Interviewer: The target is Spy1535, an uncharacterized protein from Streptococcus pyogenes serotype M6: MTTEYIGEIVISPRVLEVITGIATTQVEGVHSLHNKKMADSFNKASLGKGVYLQTEEDGSVTADIYVYLQYGVKVPTVSMNIQKTVKSAVYDMAEVPISAVNIHVEGIVAEKTPKPDLKSLFDEDFLDD

The starting design is a 92-residue minibinder: SNKIYEFLLEALFVYVKPKKGSKKDNEKALKQSIEAFEKLLEKVKKIKSKEPKRIIKKLAKFAVEDHKEDYKKYGVNVKELEKVLKKILKVQ

Folding the sequences together gives this model.
Amino acid sequence: MTTEYIGEIVISPRVLEVITGIATTQVEGVHSLHNKKMADSFNKASLGKGVYLQTEEDGSVTADIYVYLQYGVKVPTVSMNIQKTVKSAVYDMAEVPISAVNIHVEGIVAEKTPKPDLKSLFDEDFLDD
Amino acid sequence: SNKIYEFLLEALFVYVKPKKGSKKDNEKALKQSIEAFEKLLEKVKKIKSKEPKRIIKKLAKFAVEDHKEDYKKYGVNVKELEKVLKKILKVQ
Repeated sequence: MTTEYIGEIVISPRVLEVITGIATTQVEGVHSLHNKKMADSFNKASLGKGVYLQTEEDGSVTADIYVYLQYGVKVPTVSMNIQKTVKSAVYDMAEVPISAVNIHVEGIVAEKTPKPDLKSLFDEDFLDD
Repeated sequence: SNKIYEFLLEALFVYVKPKKGSKKDNEKALKQSIEAFEKLLEKVKKIKSKEPKRIIKKLAKFAVEDHKEDYKKYGVNVKELEKVLKKILKVQ
């Protein structure tokens, strides 16, 4: 680390969720994130878009990611690739180590199912104040 | 292939959390954050695609909102941080 910091380093939880979600959707074989409504979300800042982050007592982060996969993929292979990609992307972007990435495959989509647009990770509230 | 992932790998959205009773250190930490967002502004200007630019602007807005709340709580002036965000949001 080339920058001297004078205290605890943090990242906005919503930023981290978006980074993680984008990294997940870039993995070959991933169709989309499962938009799961979690009434008891641990983090109030959570966007509820299929990525759920928890900070452990030792400062490490664990991620639970809910996905739909494309037809015909090897589930264990895609899941492992998500784990690798997410850990690397989050560390490179935010210097946050992720101790565990838990992949929850909610379903396999039919071959003809169109991929959602990446902007679906953002609500239209960017345009509304 | 989607270029937004490559742009996100270059961004740094971390900041030093302010502390009670440490106004001088909190002001220094805020300056470090402002410098990071000024670097982000220069990166955003180089982005050609609209979708990656919109996403990075949203992330900058999220980050600044969290910075503001933390630093205002301890009496630190956040005007310069707000100015940098406005510049980022105005890019193309």

How does it sit?

Designer: Every structure and binding effect here is computed, not measured. The binder's first helix lies against target I22 and M93. In the following loop, Y15 and K17 pair their backbones with target V10 and E8. The second helix meets target E4 and I6, while the third covers target V15, V18 and F126 and salt-bridges to R14.

Interviewer: The first round's replacements are I to F at position 4, L to S at 9, A to I at 36 and Q to N at 92. Should I prioritize this binder?

Designer: Yes, predicted binding rises, and it becomes the baseline. Binder I36 reaches target Y5, where alanine had no steady contact. F4 keeps isoleucine's target partners, I22 and L118, S9 only grazes target M93, and N92 stays clear. The added hydrophobic packing may help, though no replacement is isolated.

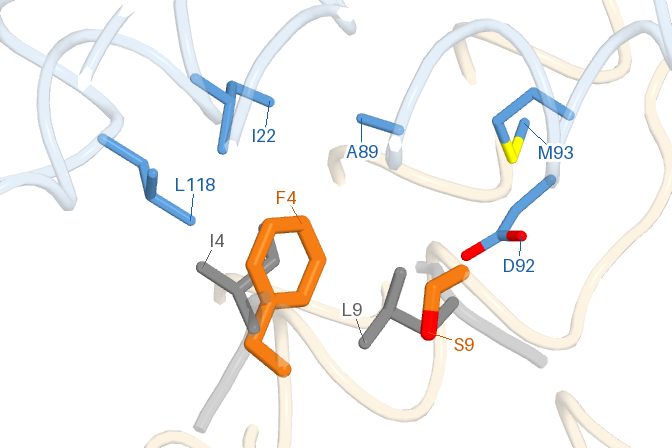
I to F at position 4 and L to S at 9, old side chains gray and new orange, with target I22, M93 and L118 in blue. Only one of the repeated predictions is pictured each time, with dashes for its possible hydrogen bonds; the text goes by what most predictions agree on, which may be fewer bonds.

Interviewer: Do S to H at position 9, K to F at 28 and F to V at 62 raise, lower or preserve binding?

Designer: They lower predicted binding, so the baseline stays. H9 adds packing against target A89 and M93, and F28 still meets target I6. V62 trades target L47 for V15, and may fill phenylalanine's space poorly.

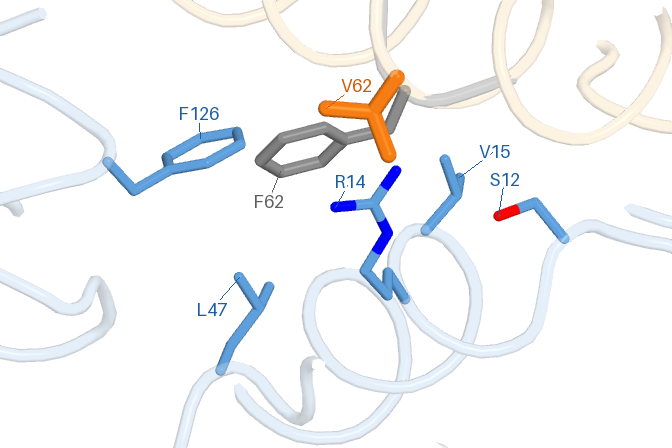
F to V at position 62, with target R14, V15, L47 and F126.

Interviewer: What would you expect from F to L at position 4, A to S at 29 and I to M at 36?

Designer: Expect weaker binding, so none is kept. The smaller L4 only brushes target I22 and L118, a plausible cost. Positions 29 and 36 keep their contacts, but binder Q32 loses its hydrogen bond to target E4.

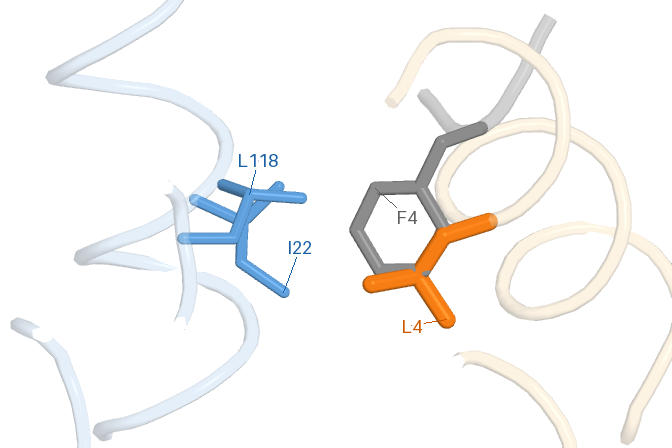
F to L at position 4, with target I22 and L118.

Interviewer: True or false: Y to K at position 5, A to S at 11, G to D at 21 and F to L at 62 would outperform the baseline.

Designer: False, they are predicted to roughly tie, and the baseline stands. K5 gives up tyrosine's packing on target A23 and A89, and L62 loses target F126. Positions 11 and 21 still touch little or nothing. The binder shifts, bringing F4 onto target Y91 and E95, which may compensate.

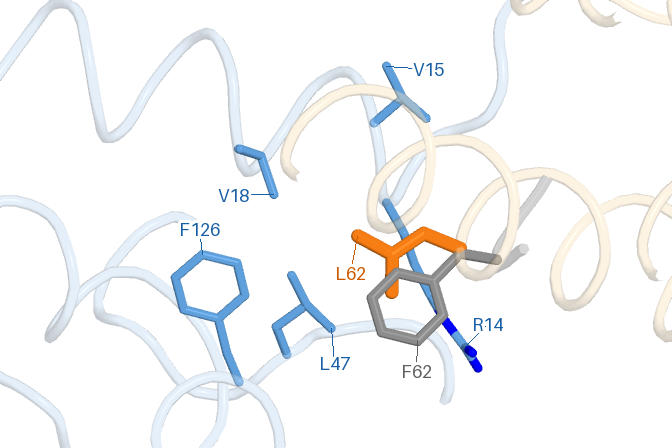
F to L at position 62, with target R14, L47 and F126.

Interviewer: Do A to F at position 11, V to T at 14, V to M at 16 and K to R at 17 weaken or strengthen the grip?

Designer: They greatly weaken the predicted grip and are dropped. V14 rested on target I9, V10 and A94, and V16 on target Y5 and G7. Valine suits an extended, paired backbone, which may be disturbed here, but the new pose is too uncertain to tell.

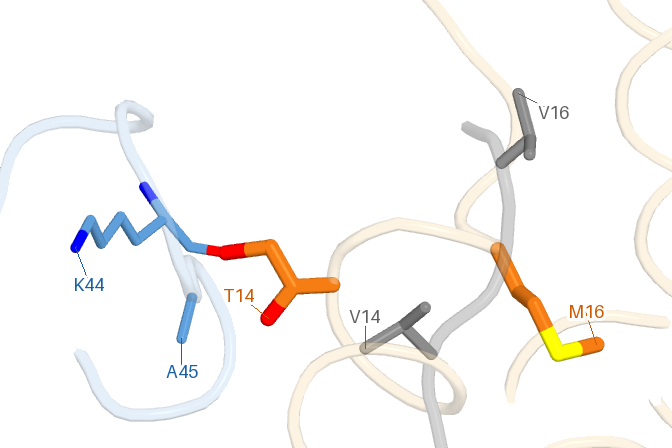
V to T at position 14 and V to M at 16, the old binder laid onto the new pose, with target K44 and A45.

Interviewer: Should I prioritize L to W at position 8, R to V at 54 and F to S at 62?

Designer: No, predicted binding falls, with no reliable pose. Valine cannot keep R54's salt bridge to target D129, serine offers little of F62's hydrophobic surface, and tryptophan may crowd target I22 and M93.

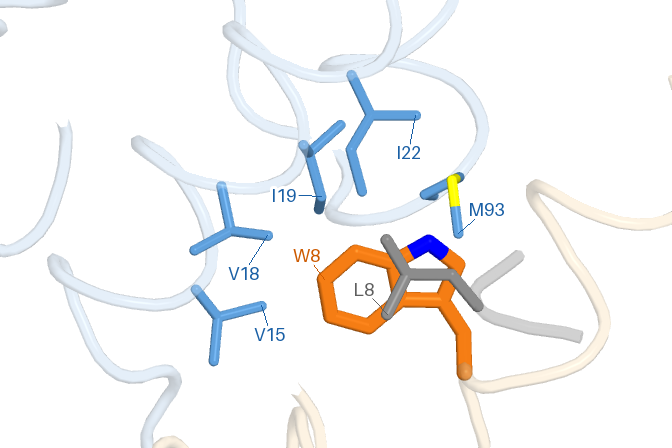
L to W at position 8, with target I19, I22 and M93.

Interviewer: Is binding raised, lowered or preserved by Q to I at position 32, I to W at 55 and F to W at 62?

Designer: Sharply lowered in the prediction, and the placement is uncertain. Isoleucine cannot supply Q32's hydrogen bonds to the target backbone at E4 and I6. The tryptophans may be too bulky where I55 met target L118 and F62 met target F126.

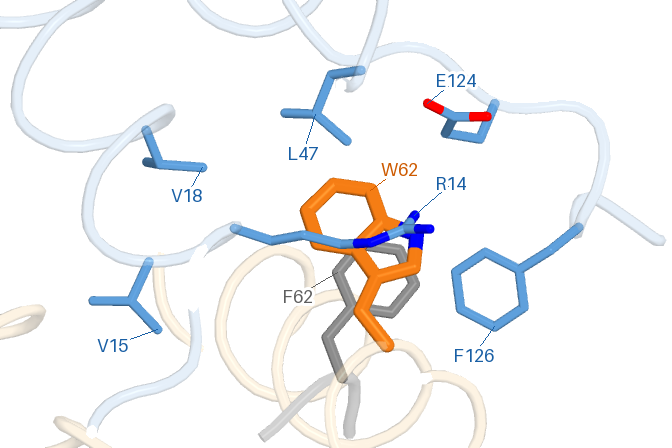
F to W at position 62, with target R14, L47, E124 and F126.

Interviewer: What should I expect from F to I at position 13, K to I at 17, I to W at 36 and F to W at 62?

Designer: Expect much weaker binding. The old residues packed on target V15, V10, Y5 and R14 respectively, so much of the interface changes at once. Without a trustworthy pose, the cause stays open.

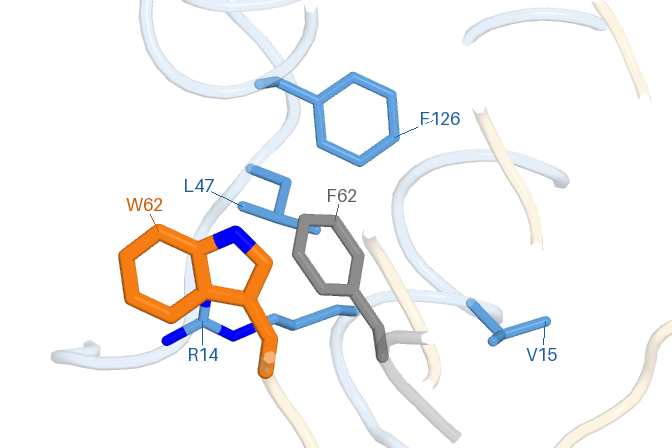
F to W at position 62, with target R14, V15, L47 and F126.

Interviewer: True or false: L to I at position 8, A to L at 11 and V to S at 14 would beat the baseline.

Designer: False, they are predicted to fall far short, with no settled pose. L8 lay on target I22 and M93, which A11 hardly reached. Position 14 again turns polar against a hydrophobic patch, a suspect but not an isolated cause.

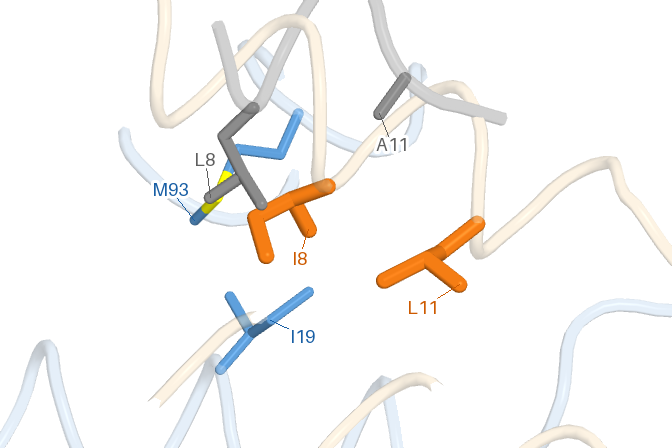
L to I at position 8 and A to L at 11, the old binder laid onto the new pose, with target I19 and M93.

Interviewer: Is the grip weaker or stronger with S to L at position 9, L to M at 59 and A to F at 63?

Designer: Far weaker as modelled, so the first round's design remains the baseline. L59 sat on target V15 and V18, with A63 skimming target S12 and V15. A ring may not fit there, though no dependable pose shows it.

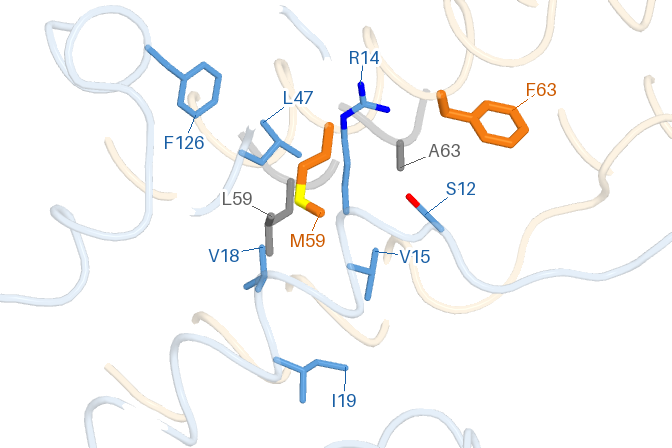
L to M at position 59 and A to F at 63, with target S12, V15 and V18.

Interviewer: Should I prioritize A to N at position 11, K to Y at 58 and F to L at 62?

Designer: Yes, predicted binding rises, making this the baseline. K58 met only target F126, whereas Y58 also packs on F122 and D123 and hydrogen-bonds to the latter's backbone. Tyrosine plausibly suits that aromatic patch, covering target F126 as L62 releases it. N11 makes only light contact, and binder F13 gains a backbone hydrogen bond with target S12, so the credit may be shared.

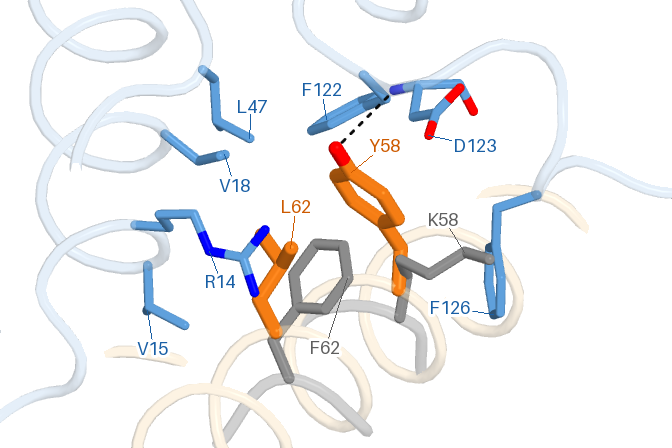
K to Y at position 58 and F to L at 62, with target R14, F122, D123 and F126.

Interviewer: Do K to L at position 3, Y to K at 5 and L to K at 8 raise, lower or preserve binding?

Designer: They raise predicted binding and are carried forward. Y5 and L8 had covered target I19, I22 and M93. Now K8 lies against target D92 and K5 grazes it, putting positive charge near an acid, while L3 has no steady contact. Binder F4 gains target I19, A23 and A89, perhaps using the vacated room.

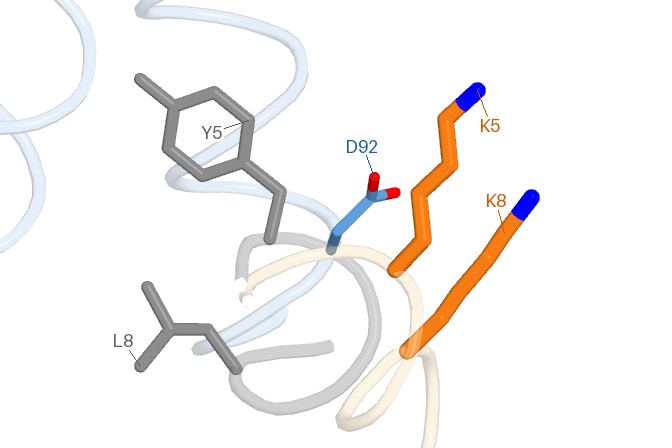
Y to K at position 5 and L to K at 8, the old binder laid onto the new pose, with target D92.

Interviewer: What would you expect from V to N at position 16, K to L at 61 and A to T at 63?

Designer: Expect weaker binding, leaving the baseline unchanged. V16 covered target Y5, I6, G7 and I9, but polar N16 retains only I9. That probably outweighs L61's added contact with target L127. Position 63 remains marginal.

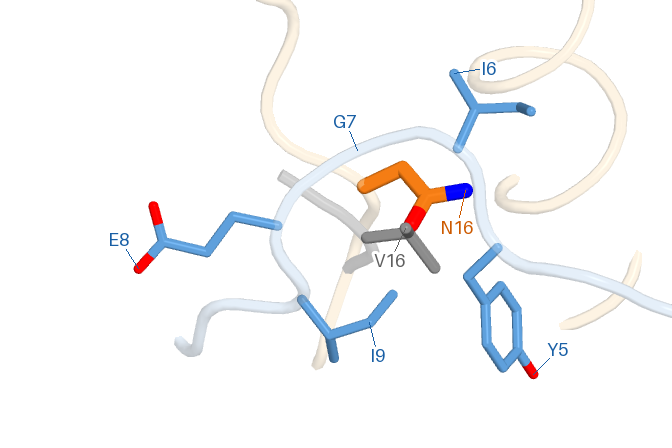
V to N at position 16, with target Y5, I6, G7 and I9.

Interviewer: True or false: Y to M at position 15, R to V at 54 and L to M at 62 would outperform the baseline.

Designer: False, predicted binding is far worse, with no credible pose. Y15 packed on target V10 and L62 on target R14, while R54 made little contact. Flexible methionines may hold those places less well, but the contacts cannot settle it.

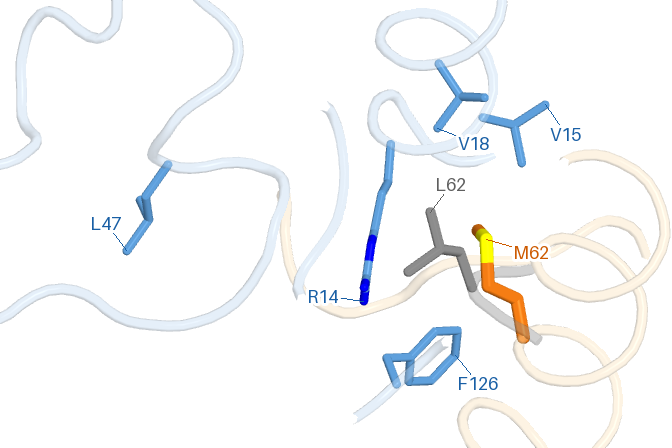
L to M at position 62, with target R14, V15 and L47.

Interviewer: Do F to L at position 4, D to K at 25 and I to F at 56 weaken or strengthen the grip?

Designer: They slightly weaken the predicted grip and are not kept. L4 holds target I22 and A23 but loses I19, A89 and M93, again suggesting that the ring fills this surface better. K25 still meets target I6, and F56 has no steady contact.

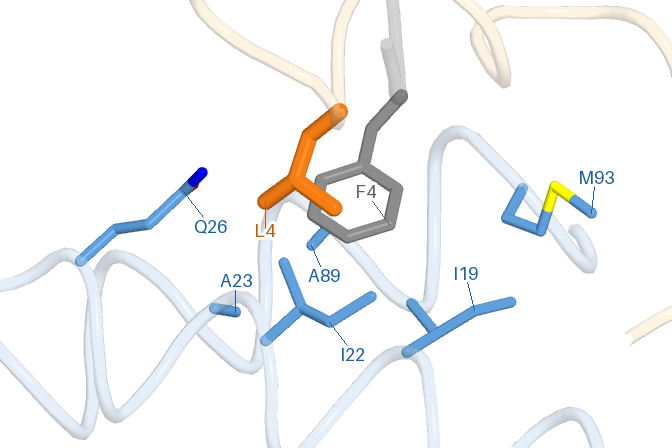
F to L at position 4, with target I19, I22, A23, A89 and M93.

Interviewer: Should I prioritize N to T at position 11, V to F at 16 and Q to F at 32?

Designer: No, predicted binding falls. T11 swaps a hydrogen bond with target E95 for one to M93's backbone, and F16 trades target Y5 for T3. F32 loses glutamine's hydrogen bonds and its packing on target Y5, possibly the larger cost.

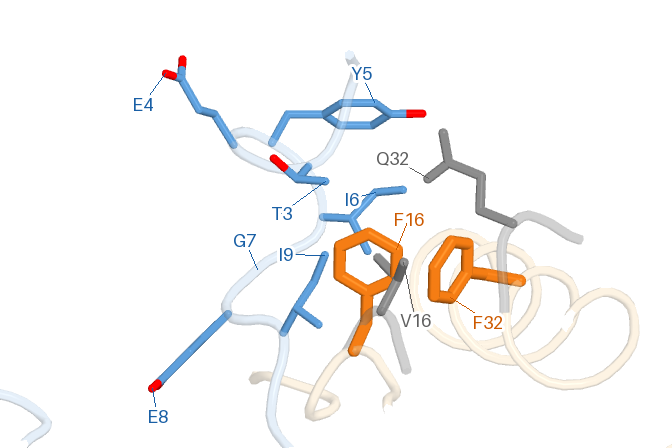
V to F at position 16 and Q to F at 32, with target T3, E4, Y5 and I6.

Interviewer: Which design ranks best overall?

Designer: The one combining rounds one, eleven and twelve. It is predicted to bind far better than the start, with moderate confidence in its interface: SNLFKEFKSENLFVYVKPKKGSKKDNEKALKQSIEIFEKLLEKVKKIKSKEPKRIIKYLAKLAVEDHKEDYKKYGVNVKELEKVLKKILKVN

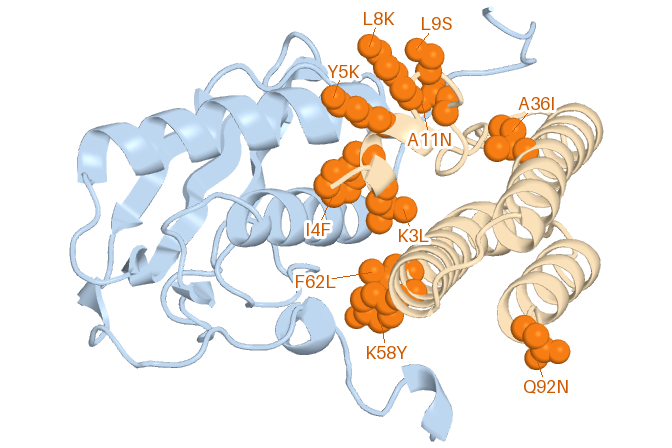
The final complex, target pale blue and binder pale orange, with side chains that differ from the start as orange spheres.

Interviewer: What does this target want from a binder?

Designer: The predictions favor a loop pairing its backbone with target E8 and V10, with valines at 14 and 16 and tyrosine at 15. Alongside, binder Q32 supplies hydrogen bonds and I36 covers target Y5. They favor phenylalanine at 4 for the hydrophobic surface around target I22 and M93, lysine at 8 beside target D92, and tyrosine at 58 against target F122 and F126. Binder L59 covers target V15 and V18, while leucine or phenylalanine at 62 and acids at 65 and 66 engage target R14.

They disfavor designs with polar residues at 14 or 16, hydrophobic ones at 32, leucine at 4, or valine, serine, methionine or tryptophan at 62. The replacements always come in groups, so each single-position preference remains an inference.